Designing a helical minibinder against actinorhodin polyketide synthase

The site on this Actinomycetes protein poses a mixed chemical problem. Exposed leucine and phenylalanine side chains lie among acidic residues and glycine-containing loops. A binder has to cover the nonpolar surface while providing partners for any carboxylates and backbone groups that it shields from water.

Target sequence: MATILSLDKLLALLSESAGEDESIDYTGDILDMEFEALGYDSLAMFNTVNRVERDYGISVGDDIVANAKTPRLLLAEINERLRAVG

Starting design, a 94-residue minibinder with four helices: SKEEEVLRIIKRFRNLSDEDFKEFLEKQAESFFRRLEKNKDNPKKVEKIEKRLERYAEFFESVDIDKFPEEEKKFIRRFRRFYRFLLELIKRLR

Predicted complex (target, then binder):
């Protein structure tokens, strides 16, 4: 059974990596909003990706932050890798 | 360890040209200033933005730089200088 990263888990990792309180409303349609518009700079994204790689034992590539600018795109990239190891 | 976490970040940058790394830092500054301006009338959000910058500065300051190879030290020094400067600039503009 393959491990899948959910949107909720991704958002939790982002908050932990950026050190933010839980004050952002996650119930709206954020899947296609860019991370910058959600308040996450590129260093926060690198920290999140590094946390995912460490916690799940995968590698997602050096260009992921530049190429996967929305939660939908990032989840697709990460989950493709997770399915490949599973 | 803190050193391992910092190294994982540095690895993302060590193949960038000096010009591309400068562009990354410029975009970091633009991102923080844009968010501060957007939220200037919300003191709680301004505080959270400043706290994130403080966390970034501490992230690079907290490690023993002598434990890193020379190539990685120069990136750590540049990140330290950049975030120290950005924090000082933002405090002046308040």

All structures and outcomes here are computed by a model, and none is an experimental measurement. Each candidate is made from the working design, the best sequence so far, and compared with it. Edited residues always belong to the binder, and the residues they contact belong to the target.

The first candidate is Arg8Gly/Arg34Glu/Arg52Gln/Tyr56Arg. Arg8 sits near the target's like-charged Arg54, Arg34 pairs with Glu36, Arg52 binds Glu20, Asp41 and the Gly39 backbone, and Tyr56 touches Asp41, Leu43 and Ala44. The calculation strongly disfavors it. Arg56 forms a salt bridge with Asp41 and Gly8 reaches Asn50, but Glu34 loses its partner and Gln52 only grazes the target. Withdrawing two arginines from an acidic surface probably outweighs the gains.

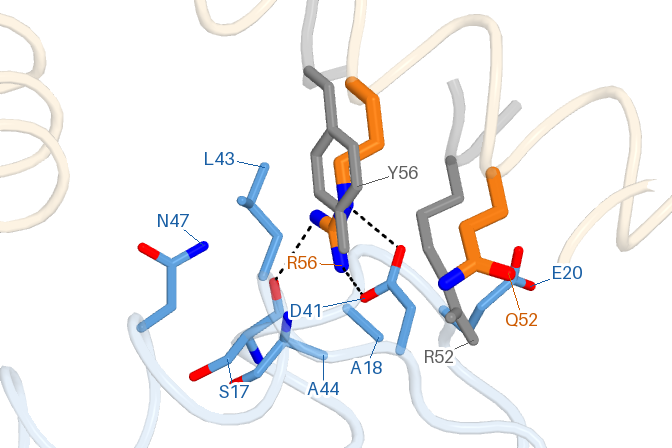
Tyr56Arg and Arg52Gln near the target's Glu20, Asp41 and Leu43, with old side chains in gray, new ones in orange and target residues in blue. In every panel, a dashed line is a polar contact in that particular model; the text counts only contacts that most of the models share.

Arg8Gly/Ser31Phe again removes the arginine beside the target's Arg54 and replaces a helix 2 serine that hydrogen-bonds to Glu36. This candidate scores above the start and becomes the working design. The Gly8 backbone hydrogen-bonds to Asn50, and Phe31 lies across Glu36, Gly39, Tyr40 and Asp41. Relieved repulsion and better loop coverage may both help, although the binder's Glu5 and Arg35 lose salt bridges.

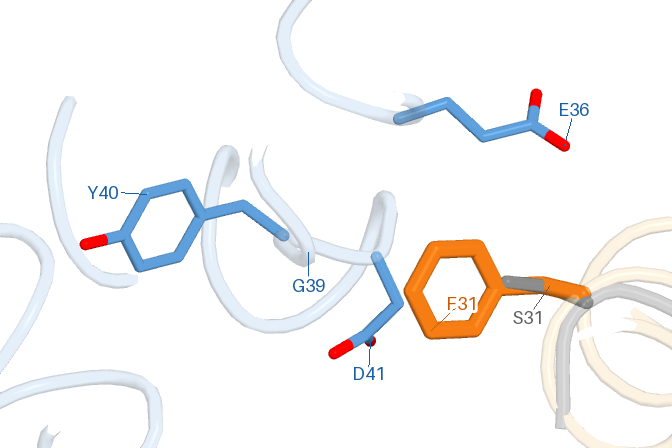
Ser31Phe beside the target's Glu36, Gly39, Tyr40 and Asp41.

In Phe24Leu/Phe32Tyr/Ile49Val/Arg55Glu, the outgoing Phe24 rests on the target's Ser42 and Phe46, Phe32 on Asp41, and Arg55 on Ala18 and Gly19, while Ile49 has no steady contact. The candidate comes out far behind in the prediction. Tyr32 adds a hydrogen bond to Asp41, but Leu24 and Glu55 fall out of contact, and the binder's Arg52 lets go of Gly39 and Asp41. Leucine may be too short, and glutamate suits an acidic neighborhood poorly.

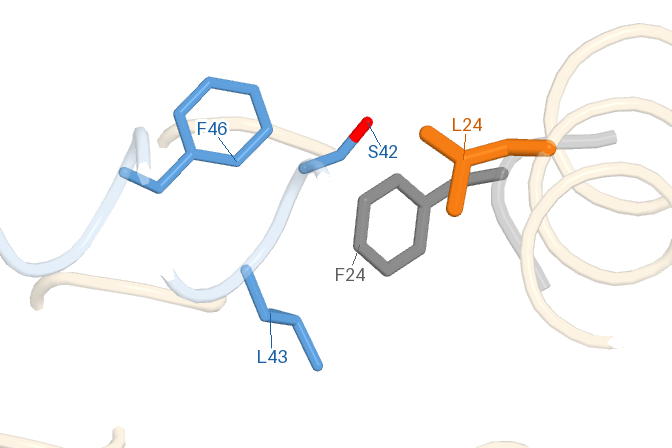
Phe24Leu with the target's Ser42, Leu43 and Phe46.

Gln28Lys/Arg55Tyr changes a helix 2 glutamine that hydrogen-bonds to the target's Asp41 and the Ser42 backbone, along with the helix 3 arginine at Ala18 and Gly19. It is predicted to destabilize the complex greatly. Tyr55 covers Ala18 and Gly19, and Lys28 pairs with Asp41, but the binder's Arg52 loses its own bridge to Asp41 and Phe24 disengages. Lysine may compete for the carboxylate and unsettle its neighbors.

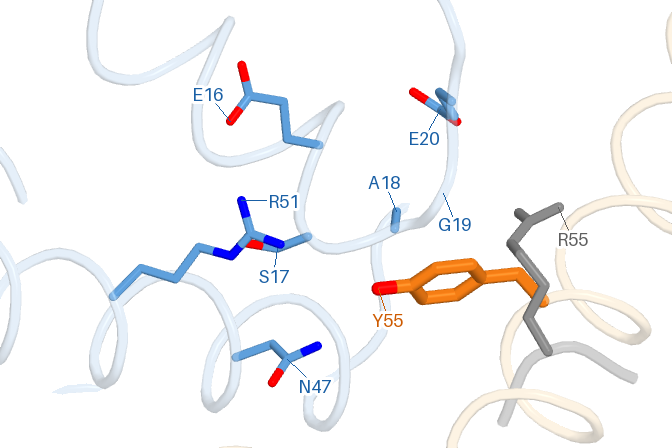
Arg55Tyr near the target's Ser17, Ala18 and Gly19.

Next comes Phe13Leu/Gln28Leu/Arg35Gln/Lys51Arg. Phe13 meets the target's Phe46, Gln28 bonds to Asp41 and Ser42, Arg35 brushes Gly39, and Lys51 has no steady partner. This candidate scores below the working design. Leu13 still touches Phe46 and Gln35 skims Glu36, while Leu28 sits against Asp41 without hydrogen bonding. Covering a carboxylate with hydrocarbon is a plausible cost.

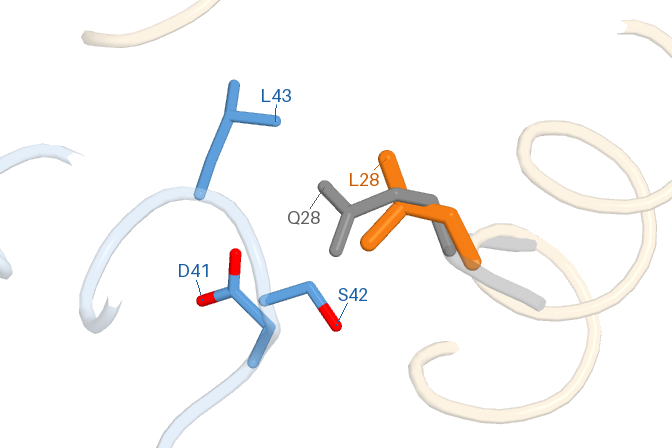
Gln28Leu beside the target's Asp41, Ser42 and Leu43.

Phe31Gln/Phe32Asn/Arg52His/Phe59Ile alters the two rings on the target's Asp41 loop, the arginine paired with Asp41, and a ring that grazes Asn47. The calculation disfavors it by a wide margin. Asn32 and His52 hydrogen-bond to Asp41, but the salt bridge is gone, Gln31 reaches only Glu36, and Ile59 makes no steady contact. Neutral hydrogen bonds apparently cannot replace the lost charge and coverage.

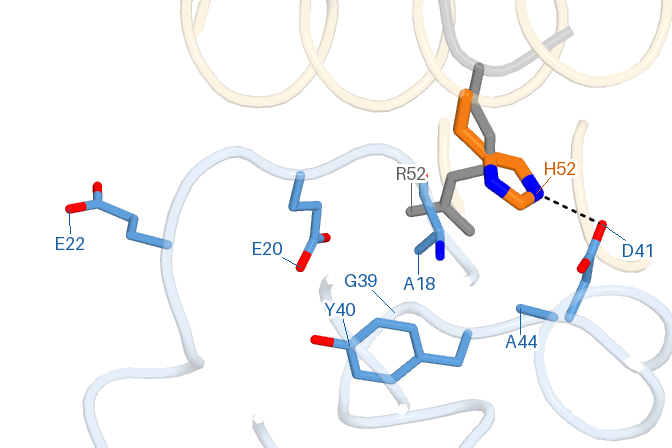
Arg52His among the target's Ala18, Gly39, Asp41 and Ala44.

Phe24Leu/Ile49Pro/Tyr56Phe replaces the ring on the target's Ser42 and Phe46, a helix 3 residue without steady contacts, and the tyrosine that hydrogen-bonds to Asp41 and the Ala44 backbone. It scores far below the working design. The model cannot place this binder reliably, so its contacts are unknown. Proline could disrupt the helix, and phenylalanine lacks tyrosine's hydrogen-bonding hydroxyl.

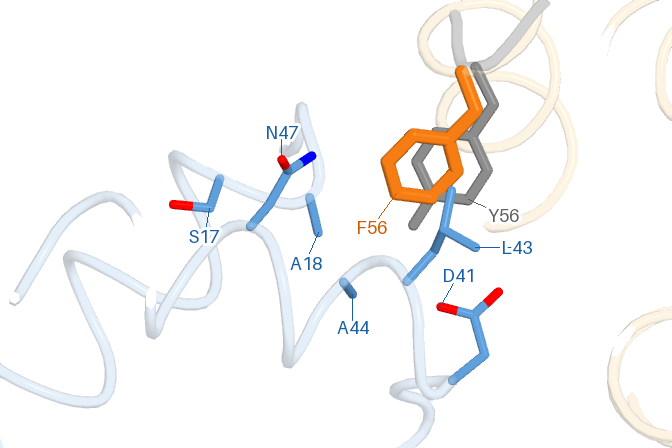
Tyr56Phe with the target's Asp41, Leu43 and Ala44.

Gly8His/Arg12Gln/Phe31His/Tyr83Met spans three helices. Gly8 bonds to the target's Asn50, Arg12 touches Phe46, Asn50, Glu53 and Gly61, Phe31 covers the Asp41 loop, and Tyr83 meets Leu43. The candidate is strongly disfavored by the calculation. Again the binding geometry is uncertain, and contacts cannot identify the cause. Crowding at position 8 and poorer cover of Leu43 are possibilities.

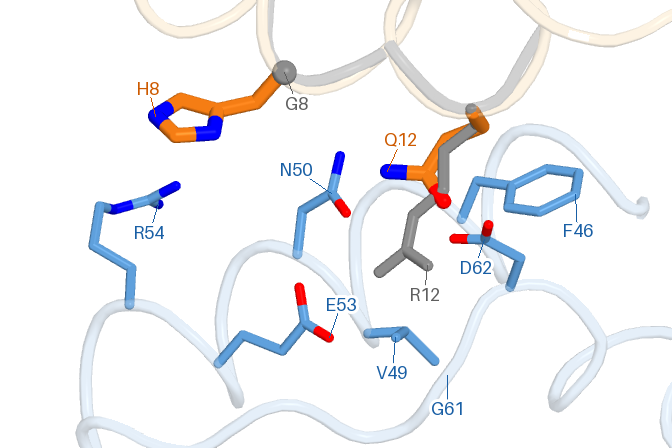
Arg12Gln and Gly8His, laid onto the earlier design's pose, near the target's Phe46, Asn50, Glu53 and Arg54.

In Glu3Ile/Arg55Phe/Lys74Arg, only Arg55 starts with steady contacts, bonding to the target's Ala18 backbone and resting on Gly19. The set is predicted to stabilize the complex, and all three edits are carried forward. Phe55 spreads over Ser17, Ala18 and Gly19, while Ile3 and Arg74 stay off the target. A flat ring probably suits these small residues, which suggests that the earlier Tyr55 candidate suffers from its accompanying Lys28 or from the extra hydroxyl.

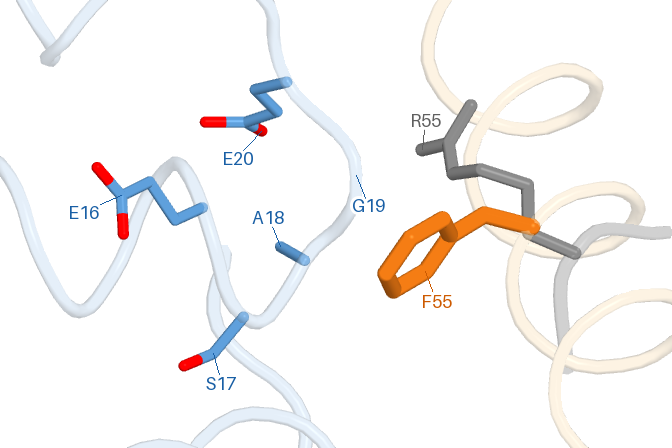
Arg55Phe beside the target's Ser17, Ala18 and Gly19.

Arg12Lys/Gln28Arg changes the arginine spanning the target's Phe46, Asn50, Glu53, Gly61 and Asp62, and the glutamine at Asp41 and Ser42. It comes out well behind in the prediction. Lys12 keeps only Phe46 and Asp62. Arg28 pairs with Asp41, but the binder's Phe24, Phe31 and Phe32 each lose contact with a target residue. As with lysine, a long cation at position 28 may disturb the surrounding rings.

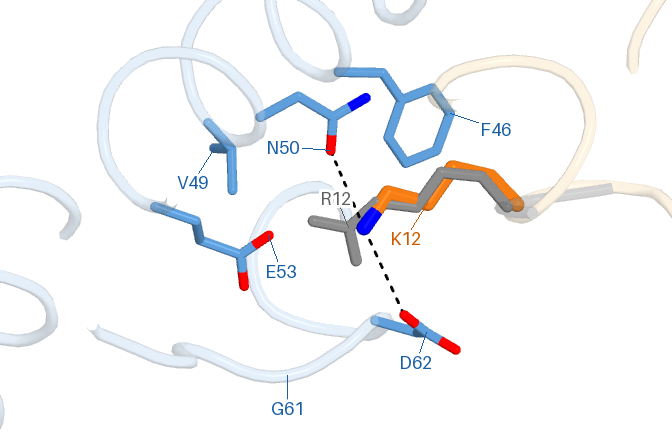
Arg12Lys near the target's Phe46, Asn50, Glu53 and Asp62.

Phe31His/Ala57Leu/Phe59Met/Phe75Met edits the ring on the target's Asp41 loop, the ring grazing Asn47, and two positions without steady contacts, 57 and 75. The calculation favors this candidate, which becomes the working design. His31 preserves the loop coverage and adds a hydrogen bond to Glu36, while Met59 lightly touches Leu43 and Asn47. A polar ring plausibly suits this acidic spot. However, His31 also appears in an earlier disfavored candidate, and changes within the binder's fold may contribute.

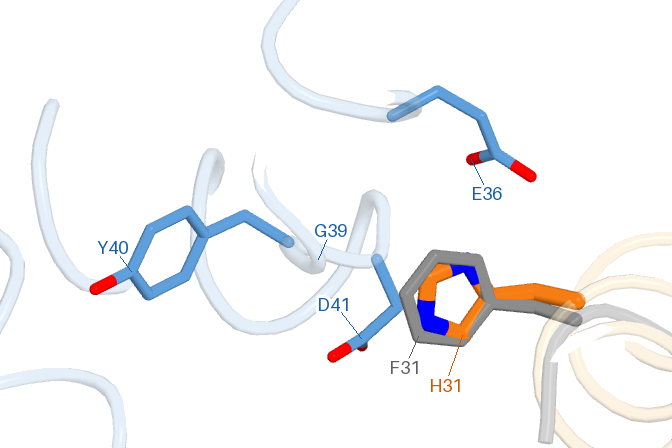
Phe31His with the target's Glu36, Gly39, Tyr40 and Asp41.

Glu4Arg/Phe13Leu/Phe32Met/Phe55Ala replaces a glutamate now resting on the target's Arg54 and the rings on Phe46, Asp41 and Ser17 through Gly19. A large destabilization of the complex is predicted. Arg4 brings like charges together, Met32 and Ala55 lose contact, and the binder's Gln28 releases Asp41, although Leu13 still meets Phe46. Repulsion and uncovered surface probably add up.

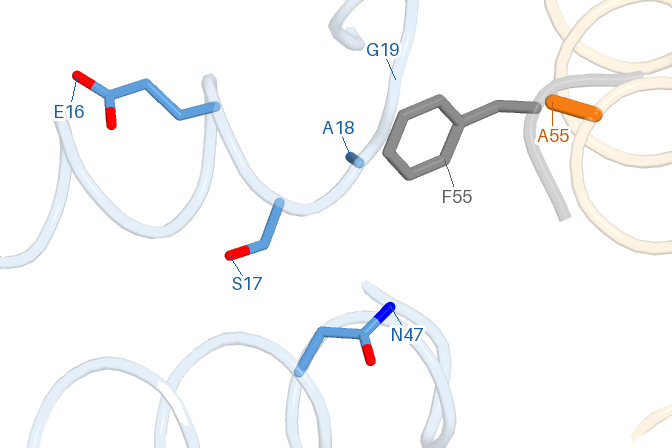
Phe55Ala near the target's Ser17, Ala18 and Gly19.

In Arg34Glu/Arg52Met/Phe55Ile, Arg34 starts paired with the target's Glu36, Arg52 with Glu20 and Asp41, and Phe55 lies over Ser17 through Gly19. The candidate scores far below the working design. Met52 touches only Ala18, and neither Glu34 nor Ile55 holds a contact. The lost salt bridges are a likely cause, and isoleucine seems unable to match the ring's reach.

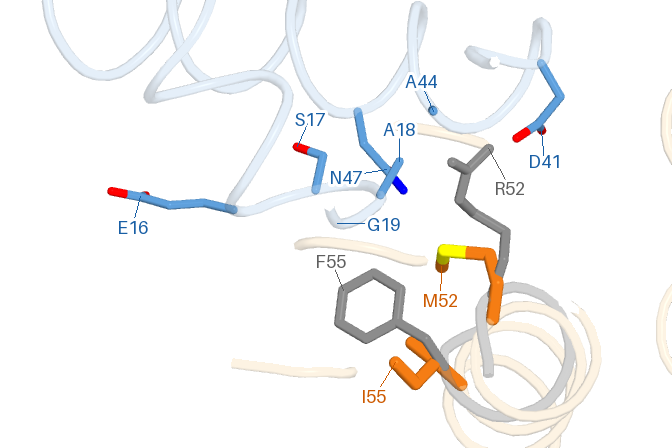
Arg52Met and Phe55Ile near the target's Ala18, Gly19 and Asp41.

Ile9Phe/Arg52Leu changes a helix 1 residue on the target's Leu43, together with the arginine that bonds to Glu20, Asp41 and the Ala18 and Gly39 backbones. It falls far behind in the prediction. Phe9 extends to Phe46 and Asn47, whereas Leu52 retains only Ala18. The added packing seems a poor trade for the arginine's polar network, though the larger ring could carry its own cost.

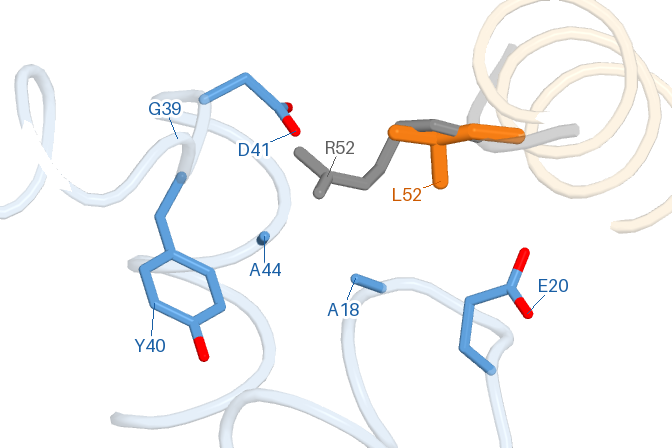
Arg52Leu among the target's Ala18, Glu20, Gly39 and Asp41.

Gly8Asn/Gln28Asn/Phe32Asp/Arg52Met edits the glycine at the target's Asn50 and three residues that converge on Asp41. The calculation heavily disfavors it. Asn8 and Asn28 keep hydrogen bonds to Asn50 and Asp41, respectively, but Met52 cannot form salt bridges and Asp32 puts a negative charge beside Asp41. Swapping attraction for repulsion there is the likeliest explanation.

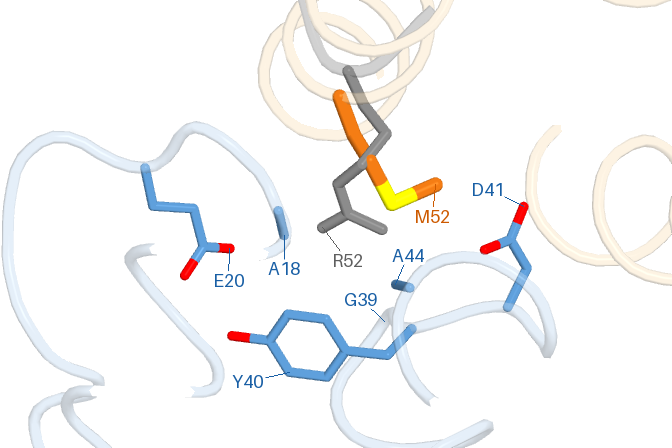
Arg52Met beside the target's Ala18, Glu20 and Asp41.

Phe13Tyr/Phe32His makes the rings on the target's Phe46 and Asp41 more polar. The pair scores below the working design. Both new rings keep their partners, but the binder's Phe24 leaves Phe46 and its Phe60 leaves Leu43. Nonpolar packing may loosen, although the edited residues' own contacts do not explain the result.

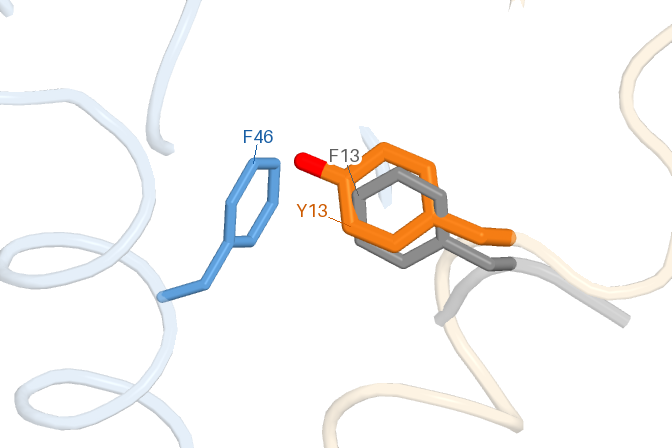
Phe13Tyr with the target's Phe46.

Ile9Leu/Arg12Thr replaces the isoleucine on the target's Leu43 and the arginine that touches Phe46, Asn50 and Gly61 and pairs with Glu53 and Asp62. The candidate comes out about level in the prediction, and the working design stays. Leu9 meets Leu43 and Asn47, while Thr12 keeps Phe46 and Asn50 without either salt bridge. Those bridges appear dispensable, unless Leu9 compensates, which points toward Arg28 as the problem in Arg12Lys/Gln28Arg.

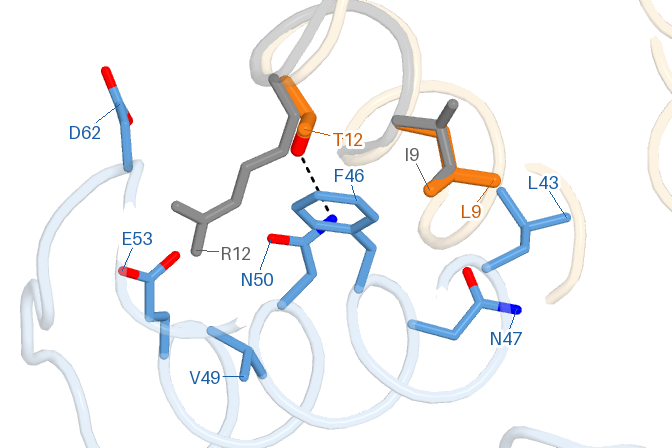
Arg12Thr and Ile9Leu near the target's Leu43, Phe46, Asn50 and Glu53.

Phe13Ile/Phe55Gln removes the rings on the target's Phe46 and on Ser17 through Gly19. It is predicted to destabilize the complex markedly. Ile13 still touches Phe46, but Gln55 finds no steady partner. As with alanine and isoleucine at position 55, exposing that patch is a likely cost, and the smaller residue at 13 may add to it.

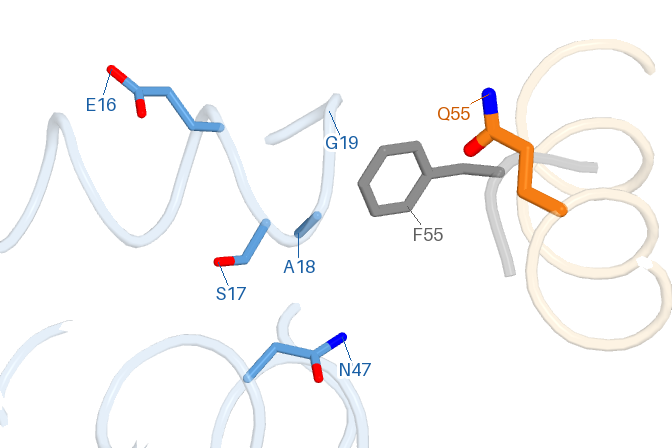
Phe55Gln near the target's Ser17, Ala18 and Gly19.

Arg14Glu/His31Pro/Phe32Tyr changes an arginine without steady contacts, the histidine spanning the target's Glu36 and Gly39 through Asp41, and the neighboring ring on Asp41. This candidate scores far below the working design. Glu14 stays off the target and Tyr32 hydrogen-bonds to Asp41, but Pro31 touches only Glu36 and the binder's Gln28 loses Asp41. Proline probably distorts helix 2 as well as uncovering the loop.

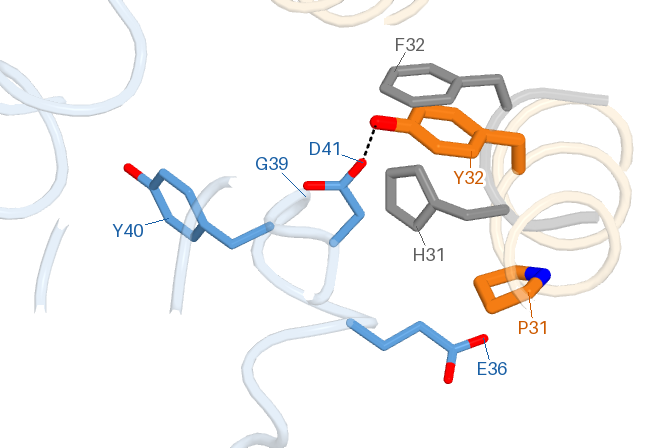
His31Pro and Phe32Tyr beside the target's Glu36, Gly39, Tyr40 and Asp41.

The best design overall carries Glu3Ile/Arg8Gly/Ser31His/Arg55Phe/Ala57Leu/Phe59Met/Lys74Arg/Phe75Met. It scores far above the start, and its interface is modelled with confidence.

Final sequence: SKIEEVLGIIKRFRNLSDEDFKEFLEKQAEHFFRRLEKNKDNPKKVEKIEKRLEFYLEMFESVDIDKFPEEEKRMIRRFRRFYRFLLELIKRLR

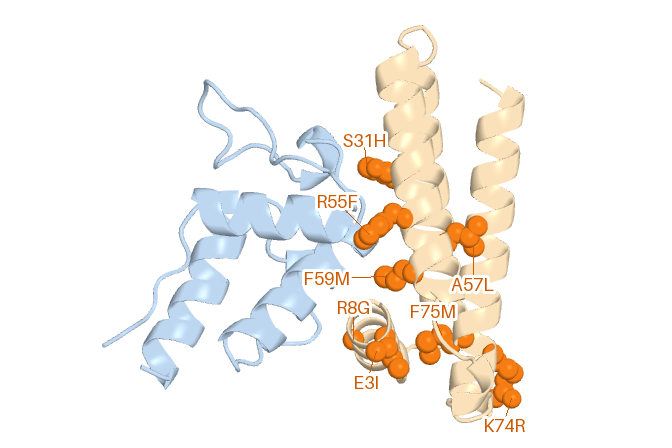
The final complex, with the target in pale blue, the binder in pale orange and side chains that differ from the start as orange spheres.

Because edits come in groups, the preferences at individual positions are inferences. The predictions favor an interface centered on the target's Asp41, with binder Arg52 supplying positive charge, Gln28 and Tyr56 supplying hydrogen bonds, and Phe32 packing alongside. They favor flat rings over the flanking surfaces: histidine or phenylalanine at binder position 31 against the target's Glu36 and Gly39 through Asp41, and phenylalanine at 55 over Ser17 through Gly19. The target's Leu43 and Phe46 are best covered by the binder's Phe13, Phe24, Phe60, Tyr83 and an isoleucine or leucine at 9. Binder Arg34 pairs with Glu36, glycine suits position 8, and position 12 accepts threonine alongside Leu9.

The predictions argue against replacing binder Arg52, putting cations or leucine at 28, shrinking the rings at 24 or 55, and introducing proline into the helices. They also disfavor designs with acids facing the target's Glu36 or Asp41, or with arginine beside its Arg54.